Student: The target is a cytidyltransferase-like protein from Micrococcales: MSKPFRHGLALGKFYPLHAGYSNLIRKALRQCDEVTVQLLVNSAETNPLKTRLTWLQQEHPNANIVAGVDDSEVDFDSPTAWDEHMRAIERLLPKPIDAAFTSNECSAELVRRLGALWVQVDPG

The starting minibinder is: SVEAALQKLVDEFMEKYKGEESVTKEVMNAEIYKASQIARQFVKDEEEIDEGVIKVILTLMKKYKLRN

Co-folded model of the target and the binder:
């Protein structure tokens, strides 16, 4: 038994693209049998989603890279905003996750709602 | 050494939760974070840090079930 988790989630905006995001995904791949990487974008966002998706897929061919829309407000005190945020994430999850890999300070509420273990990644 | 420091971390956890069949995910999250911070004090290589953290996780999950 070489890996503690069956399915891990890596979340981020992945913009601008830098080596820290690859480190996050590589850490997930070391600890999980399967990794889903979610690119969640706002529908008003003008950043090139397809370019980010293509880059991540080329760099990490062993990860399941998926993209979707999350138009929820960034309001960590709003239960309604959190409900919308969670629906966007769960729409892109084909199965439960055992662990979440994030560097976001607000990830505690996310991880609590996912019912997953939290592996904090500090890109340094 | 990193191995000795992580073993001490595991030993202290098992003493604190001796007799328990399970721990909450919140308790385990805190322990995973501590293991990572300790490993970073000894080594800079991310793979080596992860190997140490993975050993802690596997050891504790073998002993304790996880609950919400």
């Amino acid at each position: 038994m070489s890996k503690p988790f069956r399915h891990g989630l890596a979340l981020g905006k992945f913009y601008p693209l830098h080596a820290g995001y690859s480190n996050l995904i590589r850490k997930a791949l070391r600890q999980c049998d399967e990794v889903t990487v979610q690119l969640l974008v706002n529908s008003a966002e003008t950043n090139p989603l397809k370019t980010r998706l293509t880059w991540l897929q080329q760099e990490h061919p062993n990860a399941n890279i998926v993209a979707g829309v999350d138009d929820s407000e960034v309001d960590f005190d709003s239960p309604t905003a959190w409900d919308e945020h969670m629906r966007a994430i769960e729409r892109l999850l084909p199965k439960p996750i055992d662990a979440a890999f994030t560097s976001n300070e607000c990830s505690a509420e996310l991880v609590r709602r996912l019912g997953a273990l939290w592996v904090q990644v500090d890109p340094g | 050494s990193v191995e000795a420091a992580l073993q001490k971390l595991v030993d202290e956890f098992m003493e604190k939760y001796k007799g328990e069949e399970s721990v909450t995910k919140e308790v385990m999250n805190a322990e995973i974070y501590k293991a990572s911070q300790i490993a970073r004090q000894f080594v800079k290589d991310e793979e080596e840090i992860d190997e140490g953290v993975i050993k802690v996780i596997l050891t504790l999950m073998k002993k304790y079930k996880l609950r919400n």

Tutor: Every structure and binding effect here comes from computation rather than measurement.

Student: What does the replacement Y33R do? In the binder's second helix, Y33 rests against target Q120.

Tutor: The ranking hardly moves, so the starting design remains the running best. Arginine only grazes Q120. Binder R40 gains a salt bridge to target D122 while binder K25 loses its packing on target G115, changes that may offset each other.

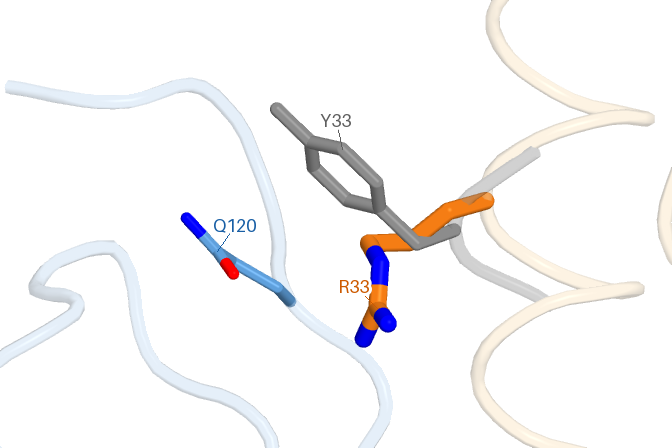
Binder replacement Y33R near Q120, with the old side chain gray, the new one orange and target residues blue. The close-ups each come from a single predicted structure, whose polar contacts are dashed; a bond that most other predictions lack is treated as absent in the text.

Student: In the binder's third helix, E46 forms a salt bridge with target K27. What about E46D?

Tutor: It ranks far worse, and no reliable binding arrangement emerges. Aspartate keeps the negative charge but is one carbon shorter, so reach may matter here.

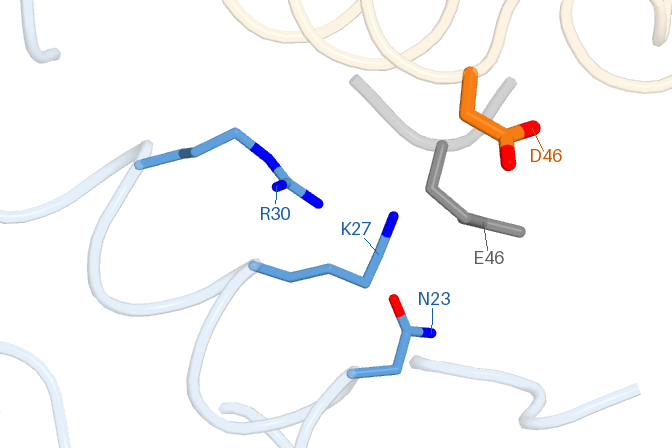
E46D laid onto the earlier pose, with target N23, K27 and R30.

Student: And I32R, in the binder's second helix, where isoleucine just brushes target L117 and W118?

Tutor: That is predicted to bind worse. Arginine reaches target V119, but binder K25 stops packing against target G115 and L117, and binder Y33 leaves target Q120. The long, charged side chain may disturb how the helix lies along this strand.

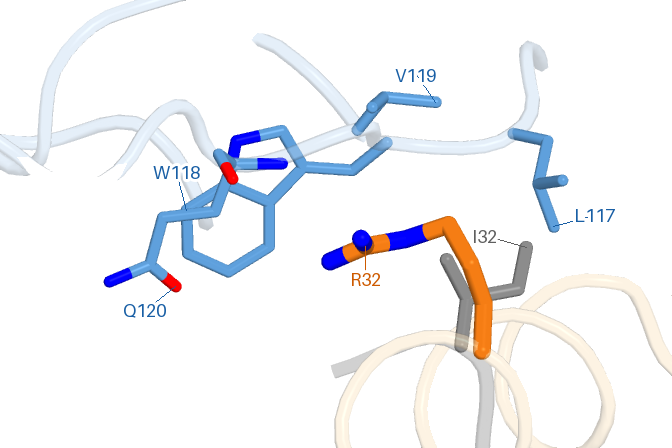
I32R with target L117, W118, V119 and Q120.

Student: How does E46Q fare, replacing the binder's partner for target K27?

Tutor: The modelled interface deteriorates. Glutamine lies against target D122 and the salt bridge is gone, as is the packing of binder K25 on target G115 and binder D50 on target R30. Glutamine has glutamate's length, so charge seems to matter too.

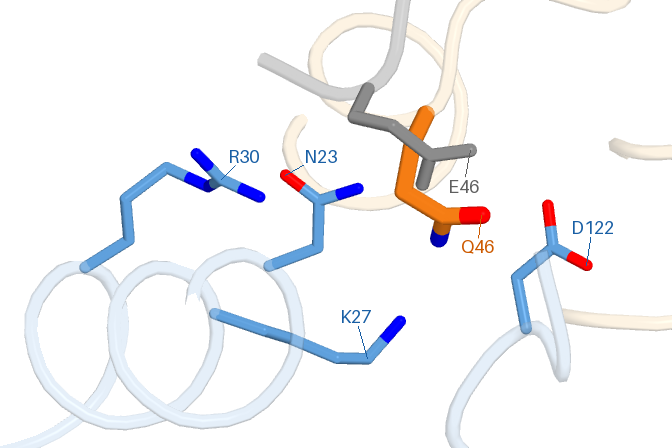
E46Q with target N23, K27, R30 and D122.

Student: What if that same salt-bridging glutamate becomes lysine, E46K?

Tutor: This variant ranks lower. The binder shifts, its K46 meets target G124, and its E47 takes over the bridge to target K27 while leaving R30. Binder D50 and I57 reach target V121 and V119, but binder Y33 loses target Q120. Repulsion between the lysines is a plausible cause.

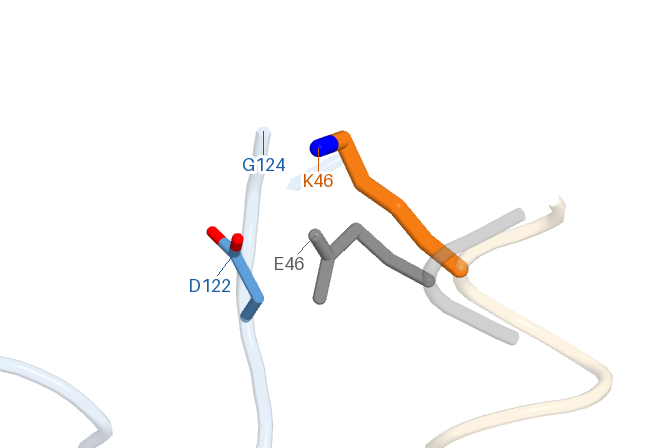
E46K with target D122 and G124, the old binder laid onto the new pose.

Student: Further along that helix, binder L58 sits against target P4. What does L58V do?

Tutor: It is expected to hurt. Valine makes only glancing contact with target S2 and P4, and is probably too short to cover the proline ring.

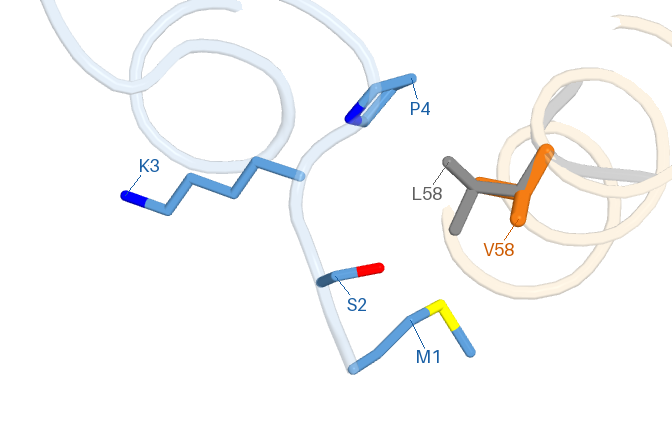
L58V with target M1, S2, K3 and P4.

Student: What about Y33Q, at the binder tyrosine touching target Q120?

Tutor: The ranking is essentially unchanged. Glutamine hydrogen-bonds to the backbone of target W118, which may compensate for losing the ring's packing.

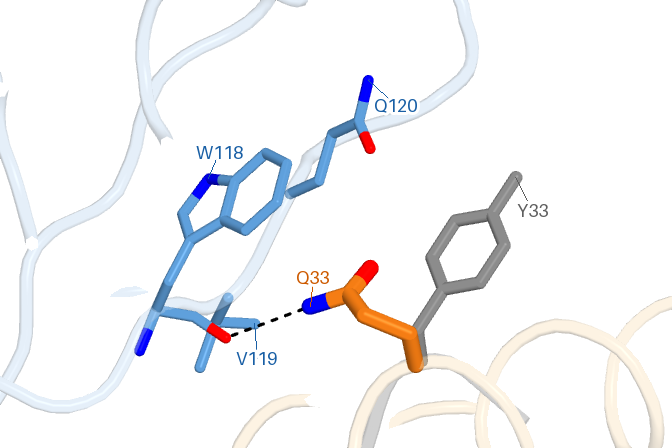
Y33Q with target W118, V119 and Q120.

Student: Binder K25, in the second helix, hydrogen-bonds to the target's G115 backbone and lies along G115 and L117. How does K25R do?

Tutor: It is predicted to bind about as well. Arginine keeps the hydrogen bond and rests on target A116 and L117. Both side chains are long and end in a donor, so they can apparently do the same job.

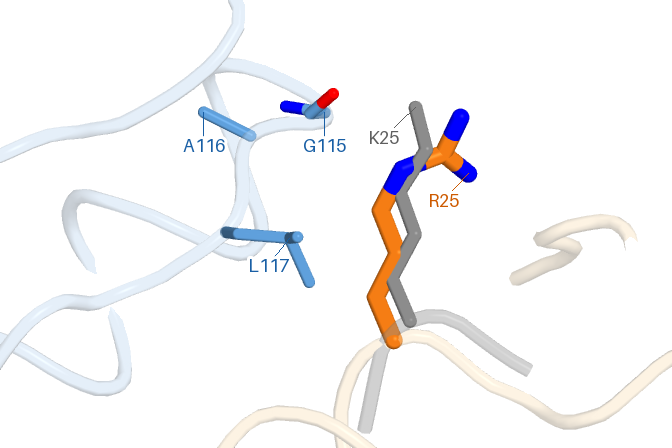
K25R with target G115, A116 and L117.

Student: And I32L, at the binder's light contact with target L117 and W118?

Tutor: That ranks worse. Leucine only skims L117, and binder D50 no longer packs against target R30. Isoleucine's branching may fit better, though these contacts leave the reason unclear.

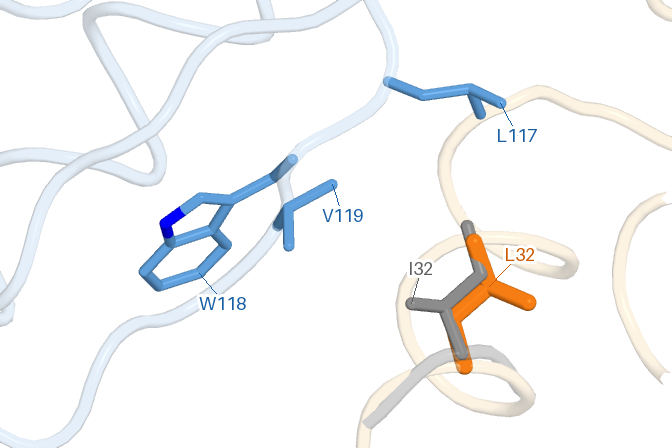
I32L with target L117, W118 and V119.

Student: In the binder's third helix, I57 nestles against target P4 and F5. What happens with I57A?

Tutor: It ranks far lower, with no dependable placement on the target. Alanine's methyl group presumably leaves too much of this hydrophobic patch uncovered.

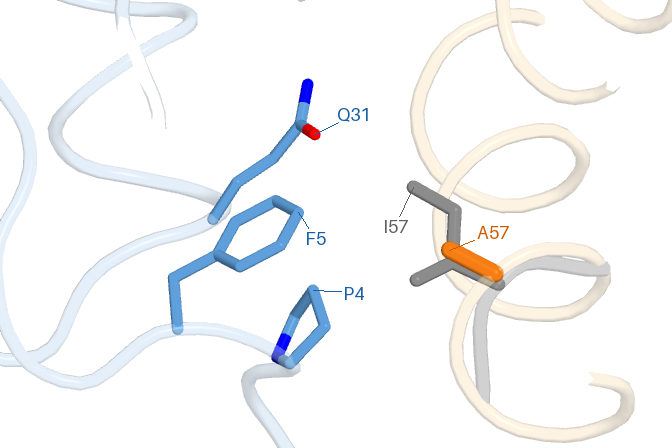
I57A laid onto the earlier pose, with target P4, F5 and Q31.

Student: V27, in the binder's second helix, has no consistent contact with the target. What about V27D?

Tutor: It is expected to help, and this variant becomes the running best. Aspartate makes no lasting contact either, so the interface offers no explanation. An effect on the binder's own fold or charge is possible.

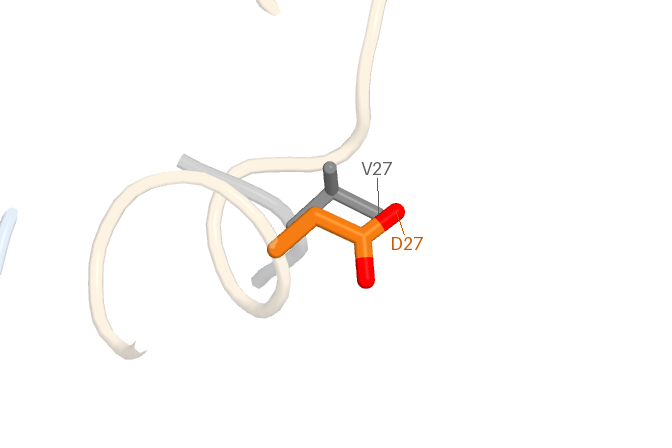
V27D, with no target residue close enough to draw.

Student: Nearby, binder N29 touches target L117 and W118 and hydrogen-bonds to the W118 backbone. How does N29S fare?

Tutor: The modelled interface improves, so N29S joins V27D in the running best. Serine keeps the hydrogen bond and the packing with W118, while giving up L117. A smaller side chain may let the helix settle more comfortably against the strand.

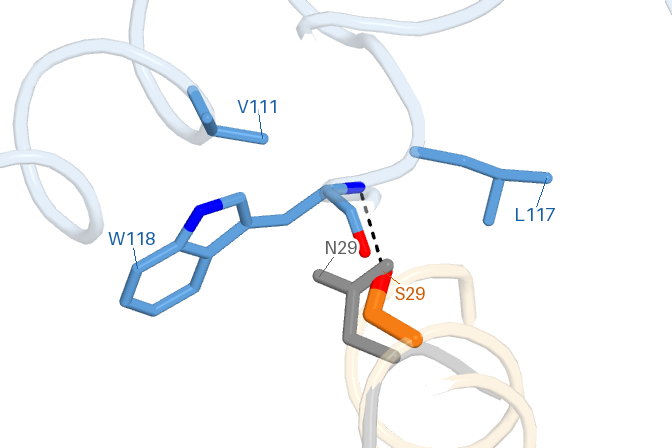
N29S with target V111, L117 and W118.

Student: Binder Y33 now touches target Q120 and hydrogen-bonds to target D122. What does Y33R do in this setting?

Tutor: It ranks about level with the running best and is not kept. Arginine lies against target W118 and hydrogen-bonds to its backbone, apparently an even trade.

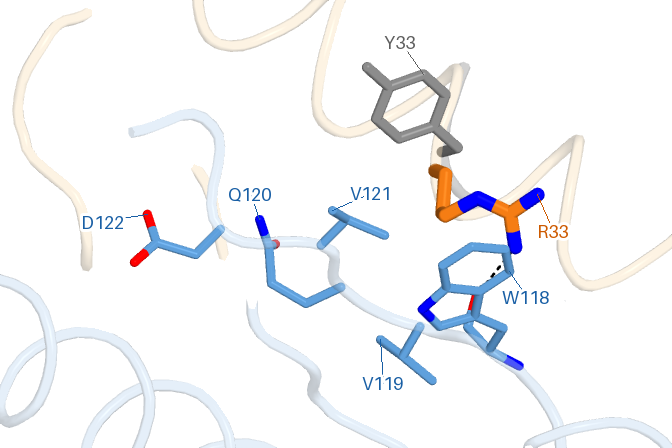
Y33R with target W118, V119, Q120, V121 and D122.

Student: And E47I, where the glutamate in the binder's third helix leans on target R30?

Tutor: The ranking barely changes, so E47 stays. Isoleucine also leans on R30, though binder E46 loses a contact with target N23. Packing seems to suffice here without the charge.

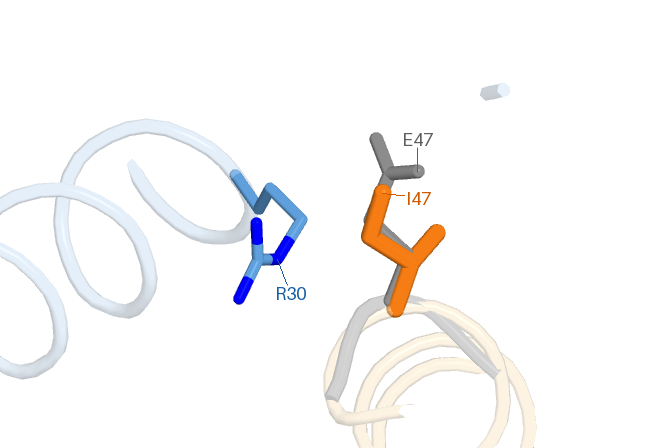
E47I with target R30.

Student: What about K25S, at the binder lysine that hydrogen-bonds to target G115 and lies along L117?

Tutor: It is predicted to bind worse. Serine loses the hydrogen bond and scarcely reaches target A116 and L117, while binder I32 loses the contact it now has with target V119. Since arginine is tolerated, length is the likely requirement.

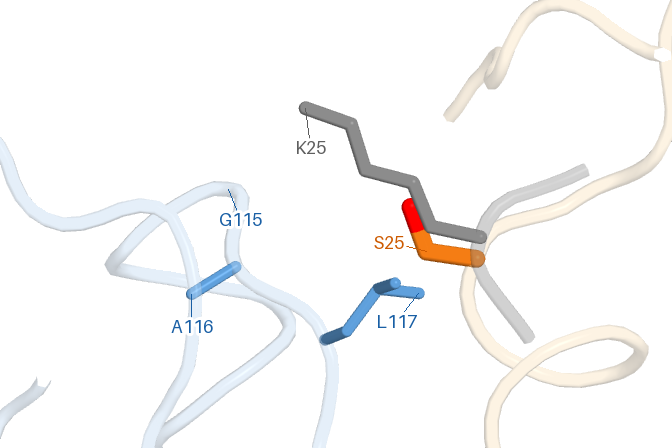
K25S with target G115, A116 and L117.

Student: How do Q7E, E21S, S36Y and M61L fare together? Binder Q7 in the first helix, E21 in a loop and S36 in the second helix make no regular target contact. M61, in the third, grazes target P4, F5 and L117.

Tutor: This variant ranks higher and becomes the running best, with all four kept. Binder Y36 hydrogen-bonds to target Q31 and covers V119, V121 and P123. Binder E7 and S21 still make no regular contact, and L61 grazes target P4 and F5.

Binder Y33 and Q37 also reach target P123, and binder R40 hydrogen-bonds to the target's V121 backbone. The Y33 bond to target D122 and binder E46's contact with target N23 disappear. Tyrosine's ring and hydroxyl suit this mixed nonpolar and polar surface, but no variant isolates it, so the credit belongs to the group.

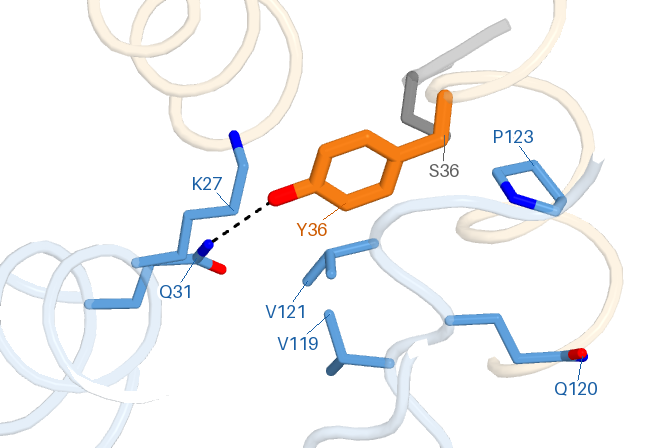
S36Y with target K27, Q31, V119, Q120, V121 and P123.

Student: How do I32V, R40Q, L61V and L66Y fare together? Binder I32 rests on target V119, L61 grazes target P4 and F5, and L66, in a binder strand, touches target L117. Binder R40, in the second helix, bonds to the target's V121 backbone and forms a salt bridge with D122, though it sits near the like charge of K27.

Tutor: This variant ranks far worse. The binder shifts, its V32 and Y66 hold no stable contact, its Q40 moves to target W118, and its V61 just brushes target G115. Binder K25 leaves target L117, and binder Y33 and Y36 leave target P123. Losing the salt bridge and hydrophobic contacts together may dislodge the binder, but no single replacement can be blamed.

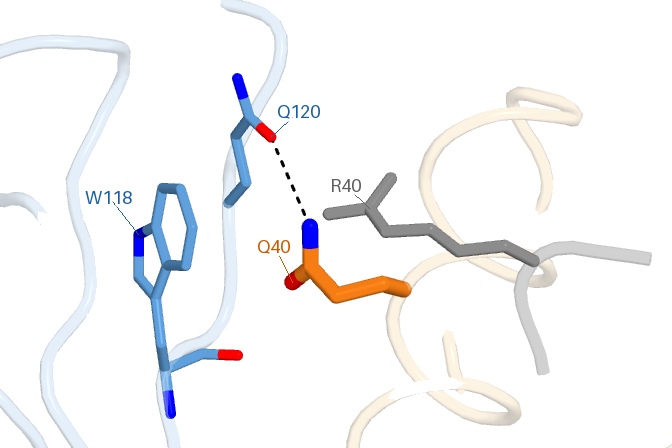
R40Q with target W118 and Q120, the old binder laid onto the new pose.

Student: Which design is best overall?

Tutor: The one carrying Q7E, E21S, V27D, N29S, S36Y and M61L. It is predicted to bind far better than the start, with a confidently modelled interface: SVEAALEKLVDEFMEKYKGESSVTKEDMSAEIYKAYQIARQFVKDEEEIDEGVIKVILTLLKKYKLRN

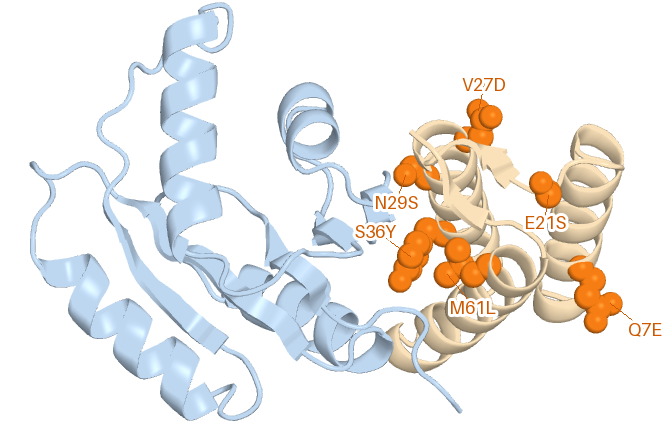
The final complex, with the target pale blue, the binder pale orange and side chains that differ from the start as orange spheres.

Student: So what does this target want from a binder?

Tutor: At the target's positively charged helix, the predictions favor acidic partners: glutamate at binder position 46 for target K27, alongside binder D50, which bridges to target K27 and R30. At target P4 and F5, they favor sizeable hydrophobic side chains, with binder I57 covering both and binder I54 and L58 meeting P4.

Along the target's G115 to P123 stretch, they favor a long donor such as lysine or arginine at binder position 25, serine at 29 and isoleucine at 32. Binder M28 and L66 cover target L117, binder Y36 spans target V119 to P123, and binder R40 pairs with target D122, although none of these is tested alone. Binder positions 33 and 47 tolerate the substitutions tried singly.

The predictions argue against shortening, neutralizing or reversing the charge of binder E46, shrinking binder residues 25, 57 or 58, and putting arginine or leucine in place of binder I32.